Student: The target is a bacterial oxalate-binding protein: MKEGTGMVVRSSEITPERISNMRGGKGEVEMAHLLSKEAMHNKARLFARMKLPPGSSVGLHKHEGEFEIYYILLGEGVFHDNGKDVPIKAGDVCFTDSGESHSIENTGNTDLEFLAVIILL

The starting binder is a nanobody: QVQLQESGGGLVQPGGSLRLSCAASGSISSSYDVGWYRQAPGKQREPVAISYAGGSAHYAEPVKGRFTISRDNAQNKVYLQMNSLKPEDTAVYYCWLFLEDTEKQSWGQGTQVTVSS

Predicted starting complex, target first:
């Protein structure tokens, strides 16, 4: 894709990948990259749709030199925020700043889906 | 795709030491987080020690002061020095790499550590 060319990325052309034990978490999750780091001018390194089946998780991890945002699209679960477990549901925003750790688990009975964005500092 | 092979596990008495080694099939650049996770029977896999790309390290509370992670990027090796071992350290230990730019991870096959008298 040429630099500076706006476009629509069609949902049918986005291929999710399956990741087992992501960051040491449980089960298998799906990550679908929505835009590349290059398309985001190296200002963000991740813009992805995540799908966590019931009982799956992304394991505890720390961010340095970046911050991460989850916007919850569907479902419910628990967001672990620097030692606290916080219930989350569709419409919620989870924010993890540089130097902080987090994890997320689907504790519900339906898929948990969210957008994940990592912005570089 | 980087492949990982652990070695150095085994049976050791409480209070003993082991050094785990992990050989990577490809280059470990400064862009990789590297680490060790463990999984005891019936438990979830958990982080033990992570050496972040930026140079900082994280240790799980039960191992702080006893375990030391190190890396040799020139030889594509990651190490875990485990001292003052306790029975609760018994687990399969996994080497782990993570490339932040692509969110790609690699797991080793695991090496068994058993701490028993």
């Amino acid at each position: 894709m040429k630099e500076g060319t706006g476009m629509v990325v069609r949902s049918s052309e986005i291929t999710p990948e399956r990741i087992s034990n992501m960051r040491g978490g449980k089960g298998e999750v799906e990550m679908a990259h929505l835009l590349s780091k290059e398309a985001m001018h190296n200002k963000a390194r991740l813009f992805a749709r995540m799908k966590l089946p019931p009982g799956s998780s992304v394991g505890l991890h720390k961010h340095e030199g970046e911050f991460e945002i989850y916007y919850i699209l569907l479902g419910e679960g628990v967001f672990h925020d620097n030692g606290k477990d916080v219930p989350i549901k569709a419409g919620d925003v989870c924010f993890t700043d540089s130097g902080e750790s987090h994890s997320i688990e689907n504790t519900g009975n339906t898929d948990l889906e969210f957008l994940a964005v990592i912005i570089l500092l | 795709q980087v492949q990982l092979q652990e070695s150095g596990g085994g049976l050791v008495q409480p209070g003993g030491s082991l050094r785990l080694s992990c050989a990577a099939s490809g280059s470990i650049s400064s862009s990789y987080d590297v680490g060790w996770y463990r999984q005891a029977p019936g438990k979830q896999r958990e982080p033990v020690a992570i050496s972040y790309a930026g140079g900082s390290a994280h240790y799980a509370e039960p191992v702080k002061g006893r375990f030391t992670i190190s890396r040799d990027n020139a030889q594509n090796k990651v190490y875990l020095q485990m001292n003052s071992l306790k029975p609760e350290d018994t687990a399969v230990y996994y080497c782990w790499l993570f490339l932040e730019d692509t969110e790609k991870q690699s797991w080793g096959q695991g090496t068994q550590v058993t701490v028993s008298s």

Where do they meet?

Tutor: The site includes the target's N21 to K26 loop, basic K37, R45 and K62, and acidic E17, E64 and E66. The nanobody reaches it mainly through CDR3, helped by CDR2 and the framework. Numbering is sequential along each chain, not by an antibody scheme. All structures and outcomes here are computed predictions, untested by experiment.

Student: The first candidate makes the binder changes D33→E in CDR1, S56→K in CDR2 and F98→L in CDR3. What happens?

Tutor: Initially, D33 grazes target R23, F98 rests against it, and S56 hydrogen-bonds to target E64. Predicted affinity is higher, so this becomes the template, the design that further changes build on. E33 forms a salt bridge with R23, as does the unchanged binder E103, while K56 forms one with E64 and L98 keeps the packing. Charge pairing may help, though no change is isolated.

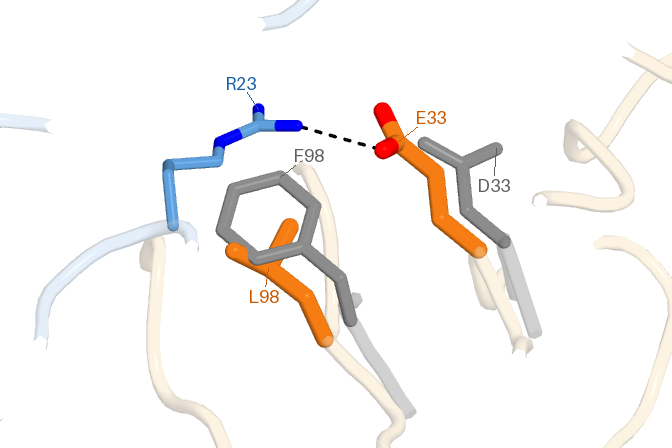
D33→E and F98→L beside target R23, with old side chains gray, new ones orange and target residues blue. Only one of the repeated predictions is pictured each time, with dashes for its possible hydrogen bonds; the description keeps to bonds found in a majority of the models.

Student: What about K56→S, L98→F and, also in CDR3, E100→L?

Tutor: K56 pairs with target E64, L98 touches target R23, and E100 meets target R45 through packing and a backbone hydrogen bond. Predicted affinity is about the same, and the template stays. S56 hydrogen-bonds to E64, while F98 and L100 preserve their predecessors' contacts, which may explain the tie.

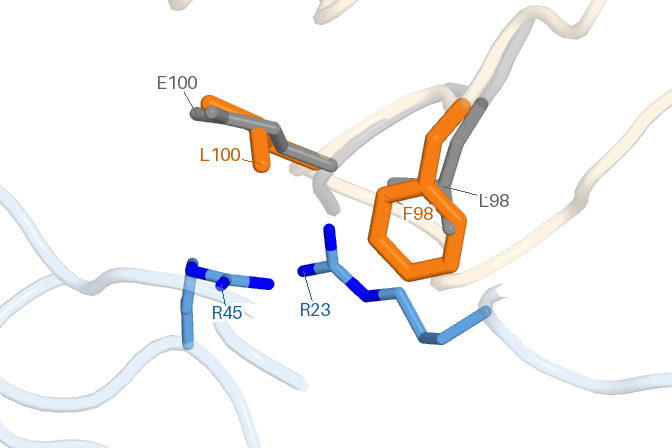
E100→L and L98→F near target R23 and R45.

Student: And K56→S alone, removing the lysine paired with target E64?

Tutor: Again predicted affinity is essentially level, so K56 remains. Serine hardly reaches E64, suggesting that this salt bridge adds little here.

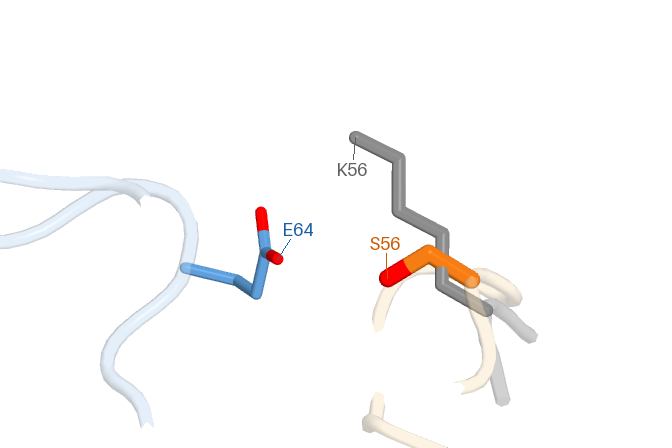
K56→S beside target E64.

Student: Suppose E33→D accompanies L98→F and E100→L.

Tutor: E33 and L98 engage target R23, and E100 lies against target R45. This candidate has lower predicted affinity and is dropped. F98 and L100 maintain contact, but R23 loses its salt bridges to binder positions 33 and 103. Since the same two CDR3 changes were tolerated alongside K56→S, aspartate's shorter reach is the likely cause.

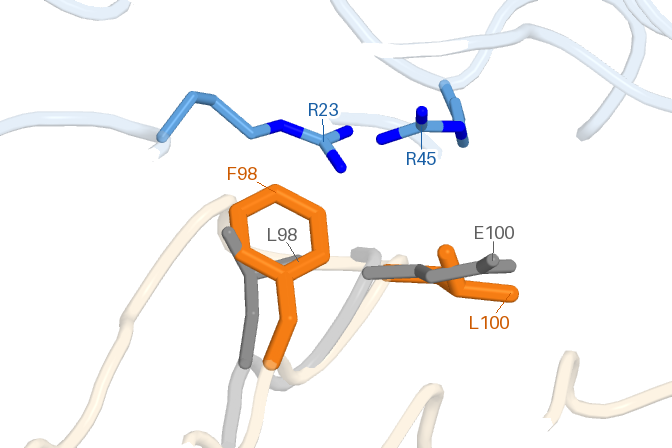
E100→L and L98→F with target R23 and R45.

Student: In CDR2, Y52 hydrogen-bonds to the backbone of target K62. What does Y52→F do?

Tutor: It gives higher predicted affinity, and F52 joins the template. Without the hydroxyl, the ring lies against target K62 and E64. Their hydrocarbon stems plausibly offer more than the hydrogen bond did.

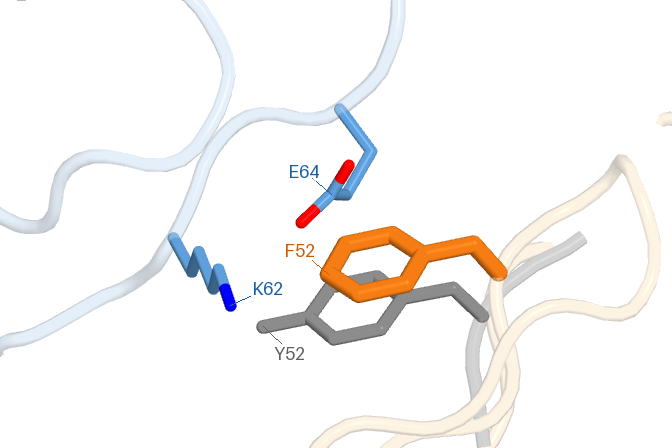
Y52→F beside target K62 and E64.

Student: How does F52→A fare with D101→E and T102→E in CDR3?

Tutor: F52 has that ring packing, D101 pairs with target K37, and T102 makes a backbone hydrogen bond to target H33. Predicted affinity is far lower, so none is kept. A52 loses steady contact, E101 touches K37 without a salt bridge, and E102 only brushes H33. Binder K56 also leaves target E64. Any of these losses could contribute.

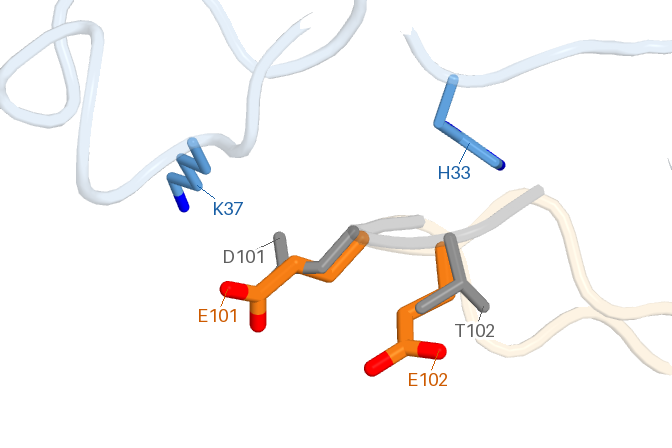
D101→E and T102→E near target H33 and K37.

Student: What about L98→F by itself, where leucine touches target R23?

Tutor: Much lower predicted affinity follows, and L98 stays. Phenylalanine still meets R23, but binder T102 loses its bond to target H33. The ring may shift CDR3, yet an earlier combination tolerated it despite that same loss, so contacts don't fully explain the drop.

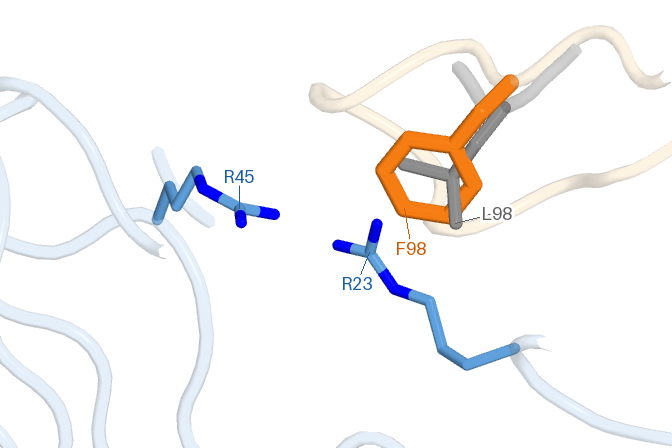
L98→F near target R23 and R45.

Student: And L98→G, removing that side chain?

Tutor: Predicted affinity is lower, leaving the template unchanged. Glycine makes no lasting target contact, so lost packing against R23, or a looser loop, probably costs something.

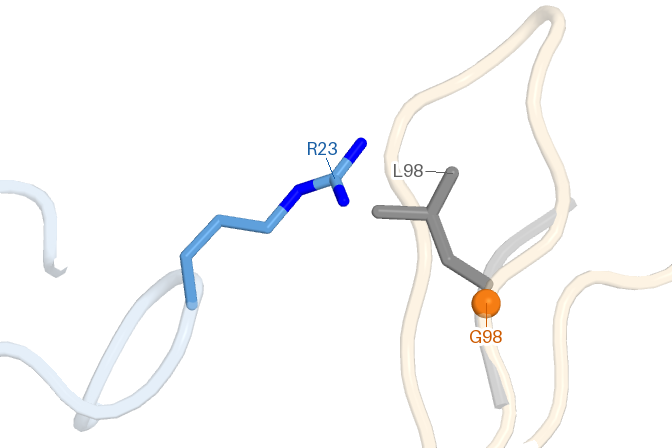
L98→G beside target R23.

Student: What comes of L98→S, D101→K and T102→P together?

Tutor: The old residues contact target R23, K37 and H33, respectively. With predicted affinity far lower, the candidate is set aside. P102 settles against target M22 and M31, but S98 and K101 find no stable partner, and binder E103 loses its salt bridges to target R23 and R45. Lysine may be repelled by K37, and proline may reshape the loop.

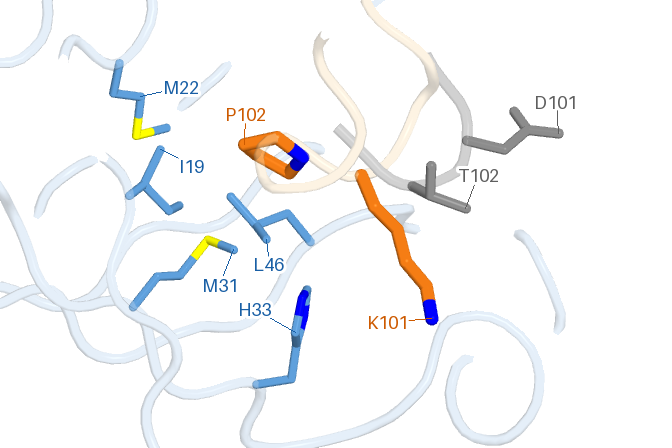
T102→P and D101→K near target M22, M31 and H33, with the old binder laid onto the new pose.

Student: What if D101→L alone replaces the partner of target K37?

Tutor: Then predicted affinity is lower, and D101 is retained. Leucine touches K37 but cannot pair with its charge, which suggests the salt bridge matters.

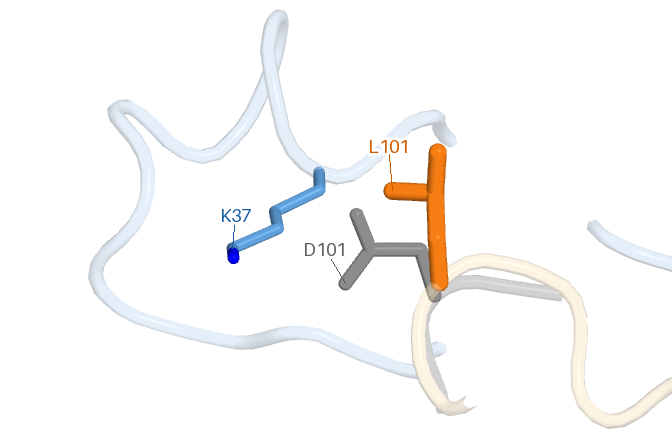
D101→L beside target K37.

Student: How about K56→Y, E100→I and D101→E?

Tutor: In the template, these positions meet target E64, R45 and K37, respectively. Predicted affinity comes out far lower, so nothing carries forward. Y56 touches E64 without charge pairing, I100 keeps the R45 contacts, and E101 still bridges to K37. Binder H58 loses a hydrogen bond to target K62. These modest differences don't readily explain so large a fall.

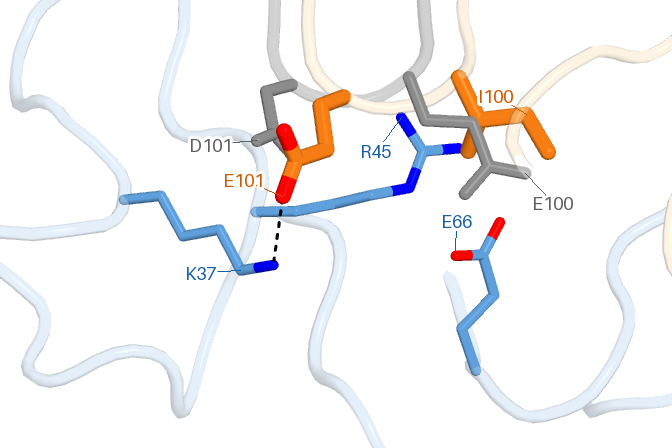
D101→E and E100→I near target K37, R45 and E66.

Student: Within CDR3, what do E100→L, E103→D and K104→R do?

Tutor: E100 contacts target R45. E103 bridges to target R23 and R45 and lies against target M31 and L46, while K104 pairs with target E17. Predicted affinity is higher, and all three enter the template. L100 rests on R45 without the backbone bond, D103 keeps R45 and L46, and R104 keeps E17. The contacts show no obvious gain, though removing an acid near target E66 might ease repulsion.

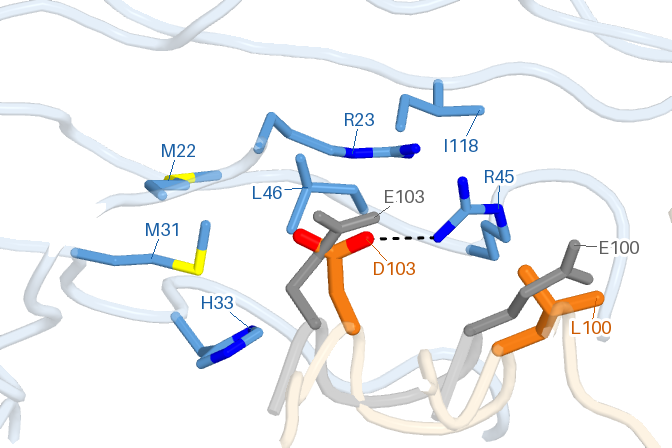
E103→D and E100→L amid target residues including R23, M31, R45 and L46.

Student: What about F52→W, K56→R and D103→S?

Tutor: F52 lies against target K62 and E64, K56 pairs with E64, and D103 holds target R45 and L46. The template stands, because predicted affinity is far lower. W52 and R56 keep equivalent contacts, while S103 touches target M31 and only hydrogen-bonds to R45. The lost salt bridge is a plausible cause, but extra bulk in CDR2 could also matter.

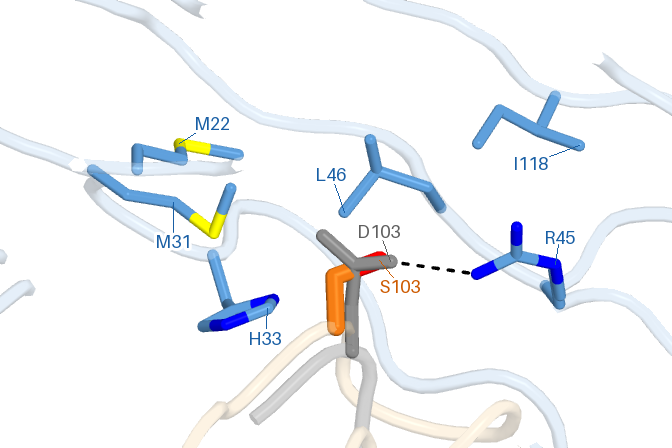
D103→S amid target residues including M31, R45 and L46.

Student: And W96→D, L100→W and R104→Y, all in CDR3?

Tutor: W96 leans on target R23, L100 on target R45, and R104 pairs with target E17. Predicted affinity is much lower, and the candidate is discarded. The binder cannot be placed reliably, so its new contacts are unknown. Lost ring packing, crowding and a missing charge are all possible causes.

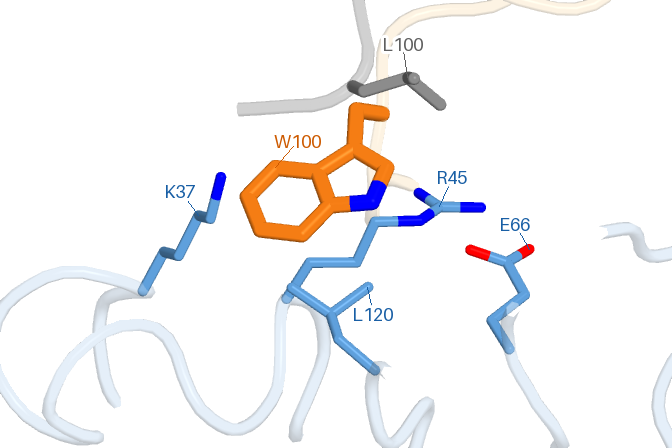
L100→W near target K37, R45 and E66, with the variant laid onto the earlier design's pose.

Student: H58 in CDR2 touches target K62. What does H58→D bring?

Tutor: Little difference in predicted affinity, so H58 stays. Aspartate adds a salt bridge to K62, but the cost of stripping water from both charges may cancel the benefit.

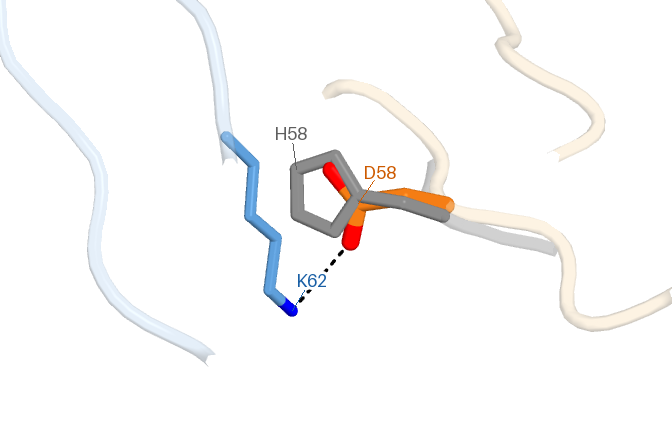
H58→D beside target K62.

Student: And W96→E, putting an acid where the ring meets target R23?

Tutor: Predicted affinity is far lower, and W96 remains. E96 has no steady target contact. Although binder D103 gains a bridge to R23, binder Q105 loses its bond to target S20, and binder W107 its packing against target N21. Tryptophan's broad face probably supports both the arginine and the neighboring contacts.

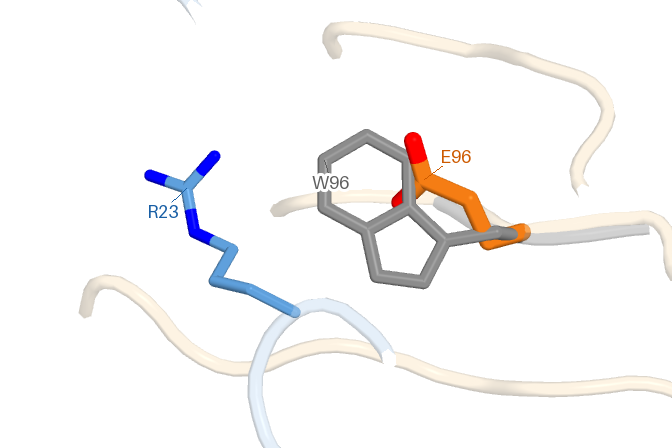
W96→E beside target R23.

Student: Which design is best overall?

Tutor: The template carrying D33→E, Y52→F, S56→K, F98→L, E100→L, E103→D and K104→R: QVQLQESGGGLVQPGGSLRLSCAASGSISSSYEVGWYRQAPGKQREPVAISFAGGKAHYAEPVKGRFTISRDNAQNKVYLQMNSLKPEDTAVYYCWLLLLDTDRQSWGQGTQVTVSS

Its predicted affinity is far higher than the starting binder's, and its interface is modelled with confidence.

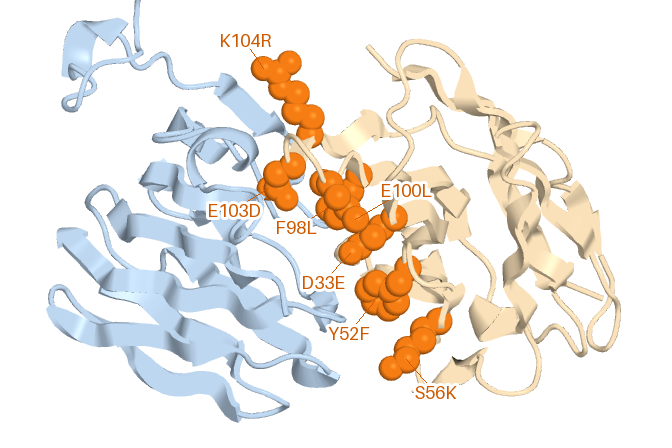
The final complex, with the target pale blue, the binder pale orange and side chains differing from the start as orange spheres.

Student: So what does this target want from a binder?

Tutor: The predictions favor surrounding target R23 with binder W96, a medium-sized L98 and a long acid at 33, while binder Q105 and W107 hydrogen-bond to the nearby target backbone. They favor phenylalanine at binder 52 against target K62 and E64, and aspartate at 101 facing target K37. Binder L100 and D103 against target R45, and R104 against target E17, are supported as a group.

Salt bridges from binder 56 or 58 appear to add little. The predictions argue against replacing W96 with an acid, removing the charge at 101, or giving this template either glycine or phenylalanine at 98.